# Fitting a minibinder to the loops of a GMP synthase subunit

On subunit A of the glutamine-hydrolyzing GMP synthase from Methanospirillum hungatei JF-1, several loops gather beside a helix to form a surface of aromatic rings, polar side chains and exposed backbone. A 64-residue minibinder covers this patch with its second and third helices. Every structure here is a model, and each effect on binding comes from a computed interface score rather than a laboratory measurement.

The target sequence: MLPLYVVNNYGQFNHLILRALRDLDIDAKLIPNTTPVSEVREGCQGIILGGGPDISRAGLSHEYVRLGKPVLGICLGLHVIAQEFGGTVQSGQKGGYGAVEVTITDHDGILQGYPQTMQVWASHADEVVTLPGDFDRLATSSICGNEAIAHKHLPIFGIQWHPEVSHTFEGHRVFENFFSICTGQNKG

The starting binder: LLELLMEKFRELQEKAKTDEEAQEVIYAAYDVLEDAVKNSPNYPELMERIYFVTFELFQAFFGR

Structure prediction before any mutation:
Amino acid sequence: MLPLYVVNNYGQFNHLILRALRDLDIDAKLIPNTTPVSEVREGCQGIILGGGPDISRAGLSHEYVRLGKPVLGICLGLHVIAQEFGGTVQSGQKGGYGAVEVTITDHDGILQGYPQTMQVWASHADEVVTLPGDFDRLATSSICGNEAIAHKHLPIFGIQWHPEVSHTFEGHRVFENFFSICTGQNKG
Amino acid sequence: LLELLMEKFRELQEKAKTDEEAQEVIYAAYDVLEDAVKNSPNYPELMERIYFVTFELFQAFFGR
């Protein structure tokens, strides 16, 4: 069974993504965001785009989104997905730093099993301000309108919060749900 | 203890020359500080502080 690839976009918490996957016994590998696209196409069953300081440092992440594999974008990874599909990301001083309450409006897919509201850990200056047309919003908060998004047809998901951080309510569930999608075990 | 360790990690961050080196300092700081507080009765509050102080290291190299 092929591993998940976690793409290193130089974020603060990427080692915690690997720790969360390891704690769930999910085989995963941290890869440079310069890893050749053909290697990513052949070497994994799903892709997690890690957080990072700047979308200009995201390397080949936008190309990985196009490989036809399941993709989960976390923080910066969400921004890469949104831009790739025609959405917009706004930089500025608006953001979330610390505990934030999110409201889940669509529990299918990666948010299956969560309560309607929950506390998550935020660490971001930027946000998706224009949702791509082929995407649905899954969650929102008082500080960020697009806390989670999913492509309407493809297994491509993004979240603005950090499920890998211990203050996020049951963050492991995002990773379990994503893995089930990668393996086809989650019946939709 | 957190303040003494953070001074050392800030010094290491100032010497980092690549994104990978700066990231390694951030991860080391988080892991060392987490290990120092993992058995504390104040663990949740101390972990919140650890997230913010390691964010300072992140901002020192990657911020604008």

Each variant is made from the parent sequence, the best design so far, and compared with it.

## 1. What happens with Gln23→Met and Tyr51→Phe?

Predicted binding is weaker. In the binder's second helix, Gln23 hydrogen-bonds to target Asn8 and the Gly11 backbone, whereas methionine only rests against target Tyr10. In the third helix, Phe51 keeps the aromatic packing but loses tyrosine's bonds to target Ser166. Both changes remove polar groups, so either could be responsible.

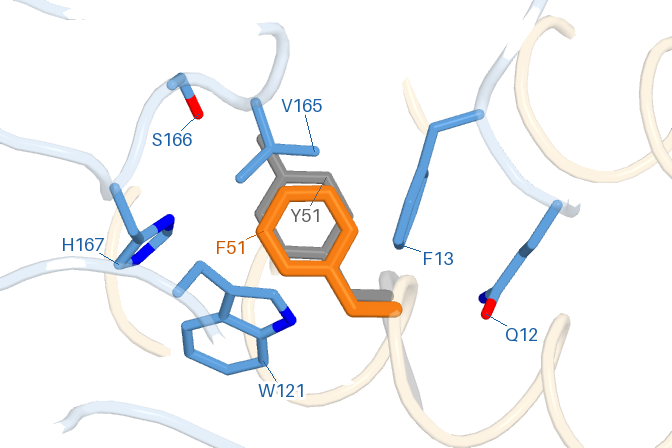
Binder Tyr51→Phe, with the old side chain in gray, the new one in orange and target residues, including Trp121 and Ser166, in blue. Throughout, dashed lines are the polar contacts of just the one model drawn; a bond that most other predictions lack is treated as absent in the text.

## 2. How does Asp19→Trp fare?

The modelled interaction gets weaker. At the start of the second helix, tryptophan gives up a salt bridge to target Arg57 and lies against target Asn8 and Tyr10. Binder Glu20 and Gln23 both lose contact with that tyrosine, suggesting that the bulky ring crowds its neighbours.

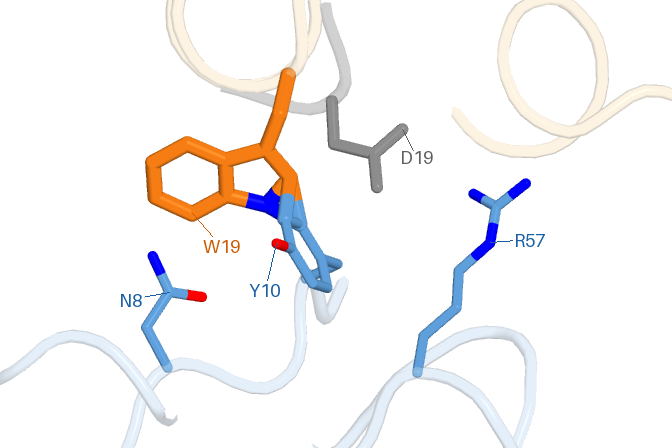
Binder Asp19→Trp beside target Asn8, Tyr10 and Arg57.

## 3. What do Tyr27→Trp and Phe55→His do together?

They lower predicted affinity, and the binder shifts on the target. Midway along the second helix, Trp27 loses tyrosine's bond to the target's Gly11 backbone and instead engages His15, Leu18, Arg19 and Arg22 of the target. In the third helix, His55 still touches target Gln12 but leaves Tyr97. Binder Asp19 also loses its contacts, so the move may cost more than it gains.

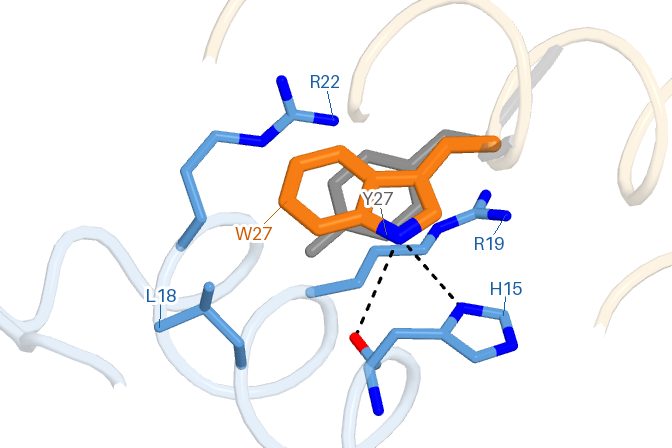
Binder Tyr27→Trp near target His15, Leu18, Arg19 and Arg22, with the old binder laid onto the new pose.

## 4. What if Tyr27→Trp comes with Phe58→Tyr?

Predicted binding is about the same, and the parent sequence stays. This time Trp27 bonds to the backbone of target Gly11 and Gln12, as well as to His15. Late in the third helix, Tyr58 covers target Gly11, Gln12 and Pro53 just as phenylalanine does. Elsewhere, binder Tyr51 gains a bond to target Ser123 while binder Glu20 leaves target Tyr10, so gains and losses may cancel.

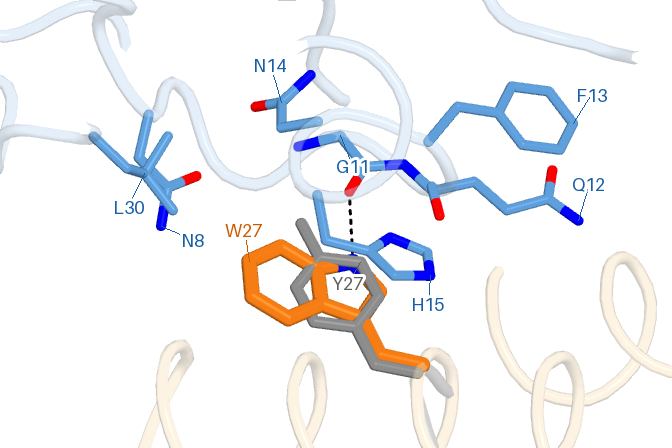
Binder Tyr27→Trp among target residues including Gly11, Gln12, Asn14 and His15.

## 5. Where do Tyr30→His, Asp31→Asn and Phe55→Ser lead?

This variant is far inferior by the score. It cannot be placed reliably on the target, so its contacts are unknown. In the parent sequence, Tyr30 and Asp31 face the target's helix, the first against His15 and Leu16, the second paired with Arg19, while binder Phe55 covers target Gln12 and Tyr97. Shrinking the aromatics and removing the charge plausibly takes away too much at once.

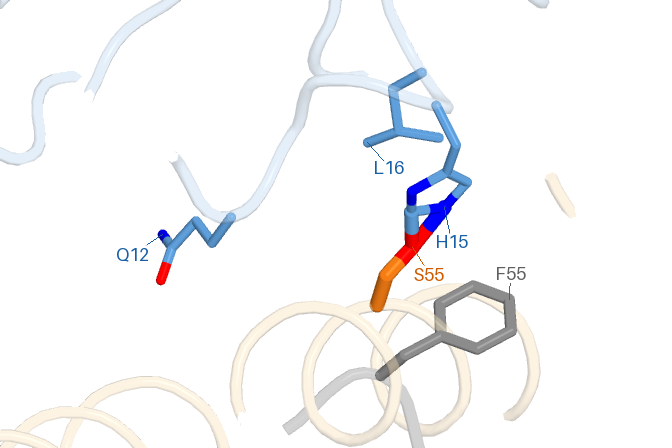
Binder Phe55→Ser with target Gln12, His15 and Leu16, the old binder overlaid on the new pose.

## 6. How do Ile26→Thr, Tyr27→Thr and Tyr51→Met compare?

Predicted affinity is essentially unchanged, and the changes are not kept. In the second helix, Thr26 makes fuller contact with target Gln12, while Thr27 touches target His15 but loses the bond to Gly11. Met51 gives up the bonds to target Ser166 yet fits against Phe13, Trp121 and Val165. A flexible hydrophobic chain can apparently stand in for the ring, at least in this combination.

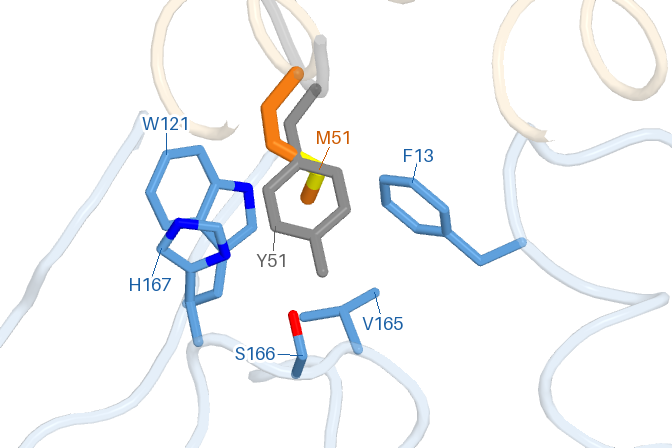
Binder Tyr51→Met with target Phe13, Trp121, Val165, Ser166 and His167.

## 7. What comes of Tyr30→Trp and Phe58→Tyr?

Predicted binding is stronger, and this variant becomes the parent sequence. Where Tyr30 reaches only target His15 and Leu16, the larger tryptophan also spans Phe13, Val165 and His167, bridging the target's helix and nearby loops. Tyr58 keeps the earlier packing and adds a hydrogen bond to the backbone of target Tyr10.

Burying more nonpolar surface and satisfying a backbone group could both help, and neither change is tested alone. The neighbours adjust too: binder Tyr27 gains a bond to target Asn14, while the backbone of binder Tyr51 loses its bond to target Gln12.

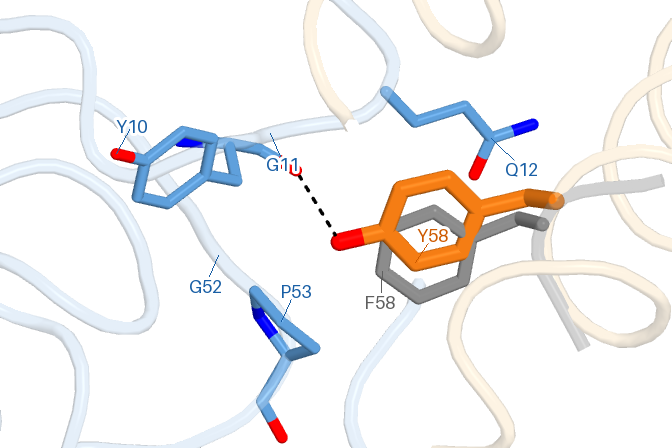
Binder Phe58→Tyr beside target Tyr10, Gly11, Gln12, Gly52 and Pro53.

## 8. What is the effect of Phe52→Leu and Phe62→Tyr?

The modelled interaction gets much weaker, with no dependable binding geometry. In the parent's third helix, Phe52 only grazes target Tyr97, while Phe62 sits against target Tyr10 and Pro53. An added hydroxyl might be awkward there, but the old contacts do not explain so large a drop.

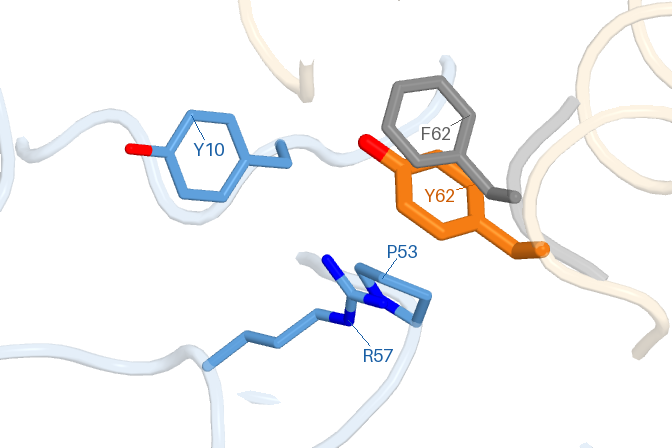
Binder Phe62→Tyr near target Tyr10, Pro53 and Arg57.

## 9. What about Trp30→Leu with Tyr51→Trp?

Predicted affinity is far lower, and the binder's position becomes uncertain. Leucine probably cannot span the surface that Trp30 covers. Binder Tyr51, which in the parent lies against target Phe13 and Trp121 and bonds to Ser123, gives way to a larger ring that may not fit the same space.

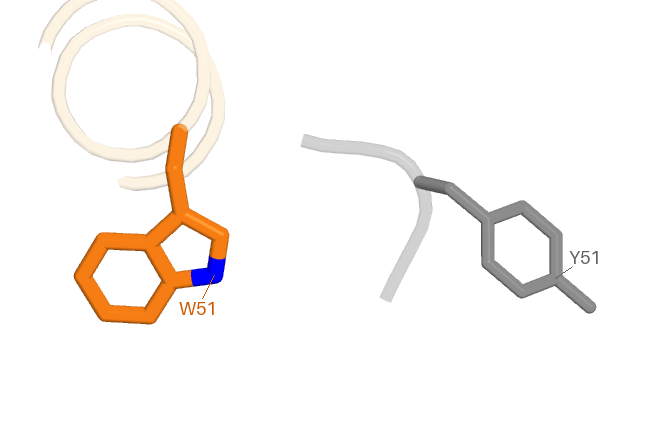
Binder Tyr51→Trp, with the old binder laid onto the new pose and no target residue near enough to draw.

## 10. How do Gln23→Leu, Glu48→Trp and Phe62→Tyr play out?

By the score, the result is far inferior, and the model offers no trustworthy arrangement to inspect. Leucine cannot make Gln23's side-chain hydrogen bonds to target Asn8 and Gly11. In the third helix, Trp48 adds bulk where glutamate meets target Trp121, and Tyr62 alters the ring facing target Pro53. Their effects cannot be separated.

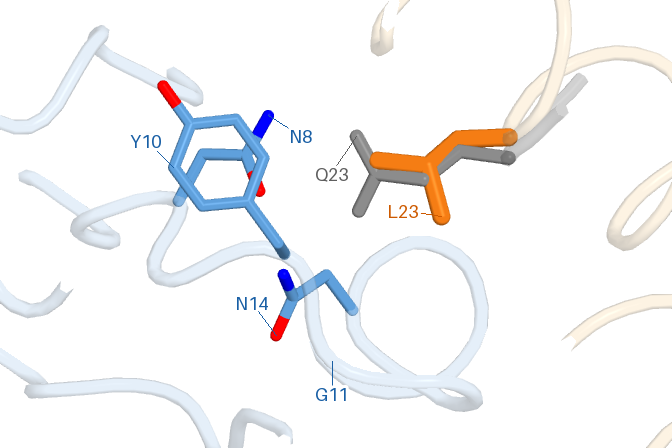
Binder Gln23→Leu with target Asn8, Tyr10, Gly11 and Asn14.

## 11. What follows from Trp30→His and Tyr51→Thr?

Predicted binding is much weaker. Of the broad target patch under Trp30, histidine retains only Leu16. Thr51 still touches target Phe13 and Trp121 but no longer reaches Ser123, and binder Tyr27 loses its bonds to target Gly11 and Asn14. The smaller, polar side chains seem to leave the centre of the interface underfilled.

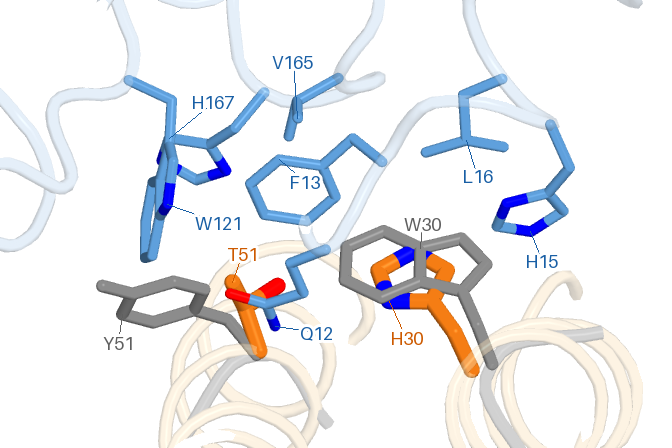
Binder Tyr51→Thr and Trp30→His among target residues including Phe13, Leu16 and Trp121.

## 12. What does Ala28→Glu do?

The modelled interaction holds about level, so the parent sequence is retained. Neither alanine nor glutamate at this second-helix position makes lasting contact with the target, which probably explains the indifference. Elsewhere, binder Phe62 picks up target Arg57, while binder Tyr27 loses its bond to target Asn14.

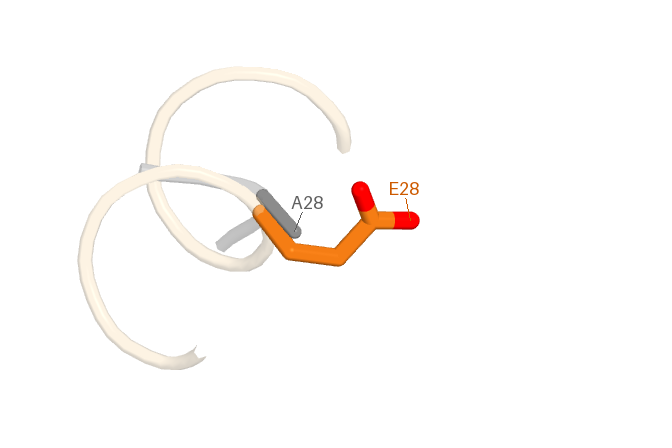
Binder Ala28→Glu, with no target residue close enough to show.

## 13. How does the design respond to Glu20→Leu and Tyr27→His?

Predicted affinity is much lower, and no bound arrangement emerges with confidence. Early in the parent's second helix, Glu20 merely brushes target Tyr10, whereas Tyr27 bonds to target Gly11 and Asn14 and lies along Gln12 and His15. Position 27 has more contacts at stake, but that does not establish which change causes the drop.

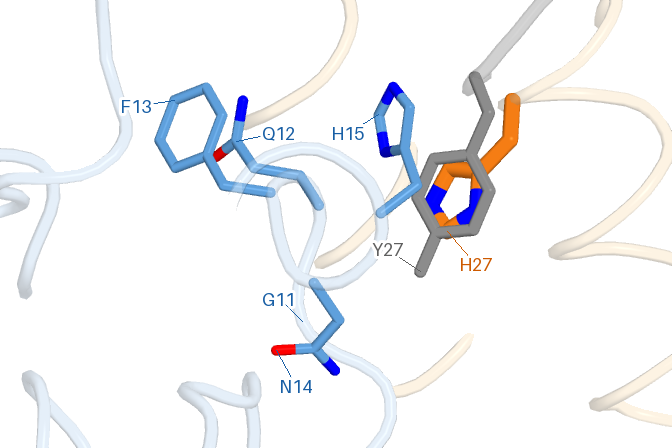
Binder Tyr27→His beside the target stretch from Gly11 to His15.

## 14. What happens with Asp19→Pro?

The modelled interaction gets stronger, and Pro19 joins the parent sequence. Proline keeps the contact with target Tyr10 and forfeits the salt bridge to Arg57, so the contacts alone do not explain the gain. Proline is often comfortable at the start of a helix, and its compact, rigid ring may steady this end against the tyrosine. Since Trp19 loses the same salt bridge, its weaker prediction more likely reflects bulk than missing charge.

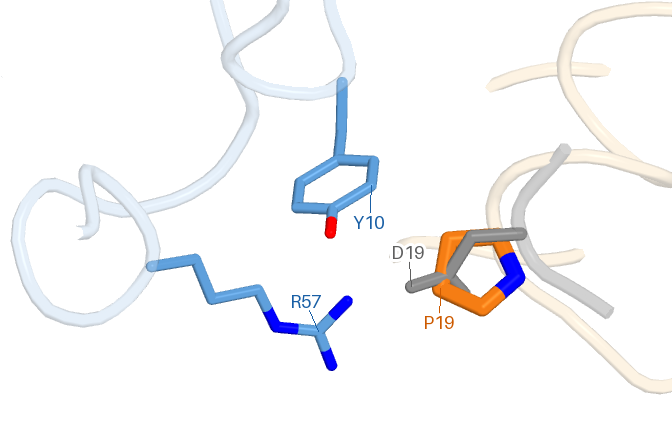
Binder Asp19→Pro next to target Tyr10 and Arg57.

## 15. Where do Glu48→Trp, Tyr51→Leu and Phe55→His take the design?

The variant is far inferior by the score. Despite its size, Trp48 only skims target Trp121 and His167. Leu51 stays against target Phe13 and Trp121 and gains a backbone bond to Tyr97, but loses the bond to Ser123. His55 retains contact with target Tyr97. Binder Tyr27 and Trp30 also shed some packing, hinting that changes in the third helix unsettle the second.

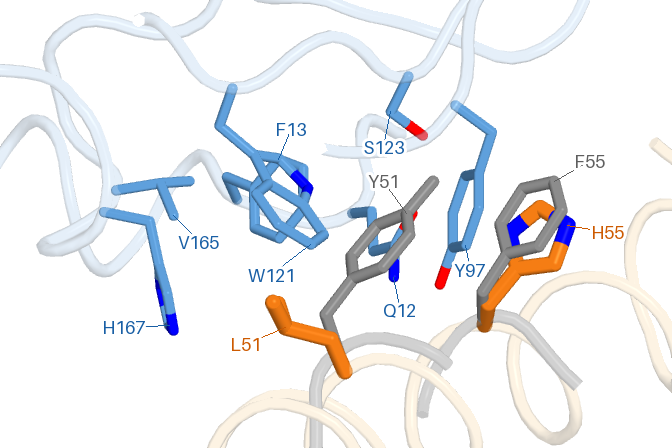
Binder Tyr51→Leu and Phe55→His with target residues including Phe13, Tyr97, Trp121 and Ser123.

## 16. What results from Pro19→Glu, Asp31→Glu and Tyr51→Phe?

Predicted binding is far weaker. Glu19 restores the salt bridge to target Arg57, but displaces the favoured proline. Glu31 still pairs with target Arg19 yet loses the hydrogen bond to His15, and Phe51 keeps its packing without the hydroxyl to bond to target Ser123. The extra charge pair apparently cannot offset these combined losses.

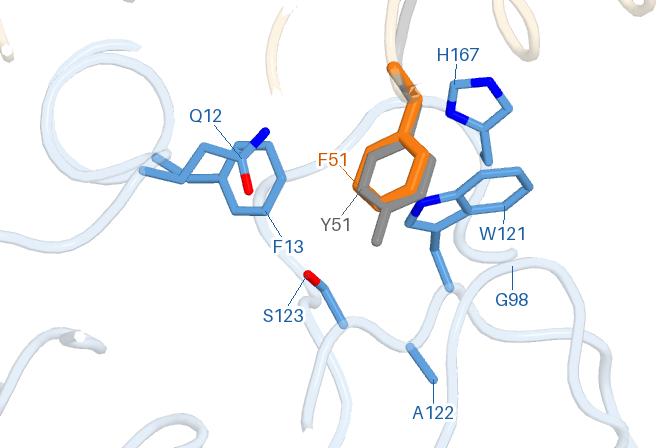
Binder Tyr51→Phe among target residues including Phe13, Trp121 and Ser123.

## 17. How do Phe52→Met and Phe62→Tyr fare?

The modelled interaction gets far weaker, leaving the binder's placement in doubt. The parent's Phe52 has only glancing contact with target Tyr97 and Trp121, while its Phe62 lies on target Tyr10 and Pro53. Tyr62 also appears in variants 8 and 10 with the same result, which makes it a suspect, although it always has company.

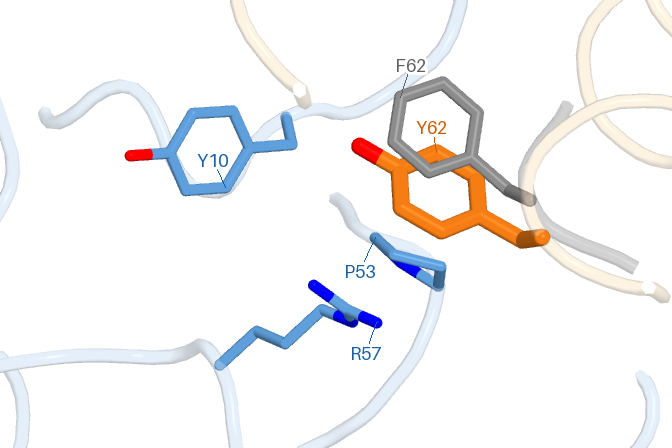
Binder Phe62→Tyr with target Tyr10, Pro53 and Arg57.

## 18. What do Tyr27→Ser, Leu33→Met and Phe55→His do together?

Predicted affinity is higher, and all three changes are kept. Ser27 exchanges tyrosine's broad packing and its bond to target Gly11 for a hydrogen bond to target His15. His55 stays against target Tyr97 and adds a bond to target Gln12, as does binder Thr54. In the second helix, Met33 has no persistent target contact, like the leucine it replaces.

The new polar bonds are a plausible source of the gain, but no single change can claim it. His55 also appears in variants 3 and 15, both inferior by the score, so any benefit may depend on its neighbours.

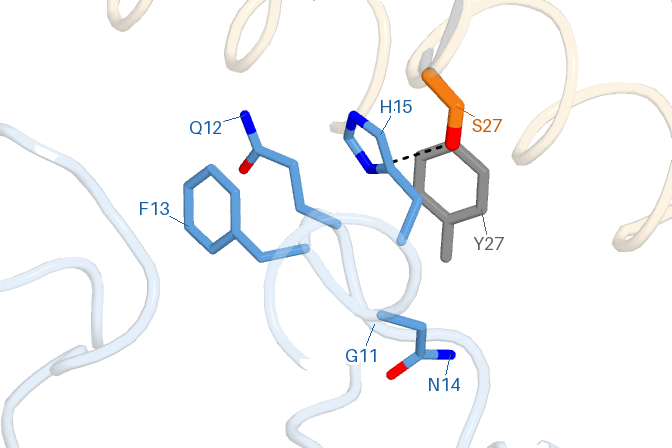
Binder Tyr27→Ser beside target Gly11, Gln12, Phe13, Asn14 and His15.

## What does this target want from a binder?

The best design overall is variant 18, with predicted binding far stronger than the starting binder's and a confidently modelled interface. It carries Asp19→Pro, Tyr27→Ser, Tyr30→Trp, Leu33→Met, Phe55→His and Phe58→Tyr.

Its sequence: LLELLMEKFRELQEKAKTPEEAQEVISAAWDVMEDAVKNSPNYPELMERIYFVTHELYQAFFGR

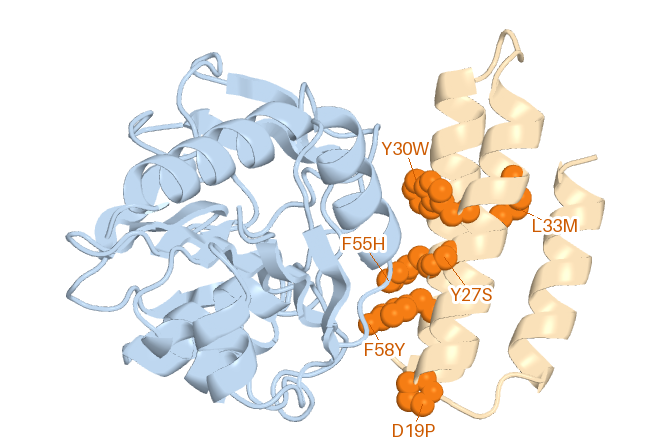
The whole final complex, with the target in pale blue, the binder in pale orange and side chains that differ from the start as orange spheres.

The predictions favour an aromatic centre, with binder Trp30 spread across target Phe13, His15, Leu16, Val165 and His167, and binder Tyr51 set against target Phe13 and Trp121 while bonding to Ser123. Methionine is tolerated at position 51 in one combination. Further along, binder Tyr58 and Phe62 cover the target loops around Tyr10 and Pro53, and a compact proline suits binder position 19.

Around that centre, the predictions favour well-placed polar groups: binder Gln23 for target Asn8 and Gly11, binder Ser27 and Asp31 for target His15, and binder Thr54 and His55 for target Gln12. The binder's acidic Asp31 and Glu34 both meet target Arg19.

They disfavour tryptophan at binder position 19, and combinations that shrink position 30, make position 23 nonpolar, or introduce Trp48 or Tyr62. The same goes for phenylalanine, tryptophan, threonine or leucine at position 51. Apart from Trp19, these cautions all come from changes made together, so they mark risks rather than isolated causes.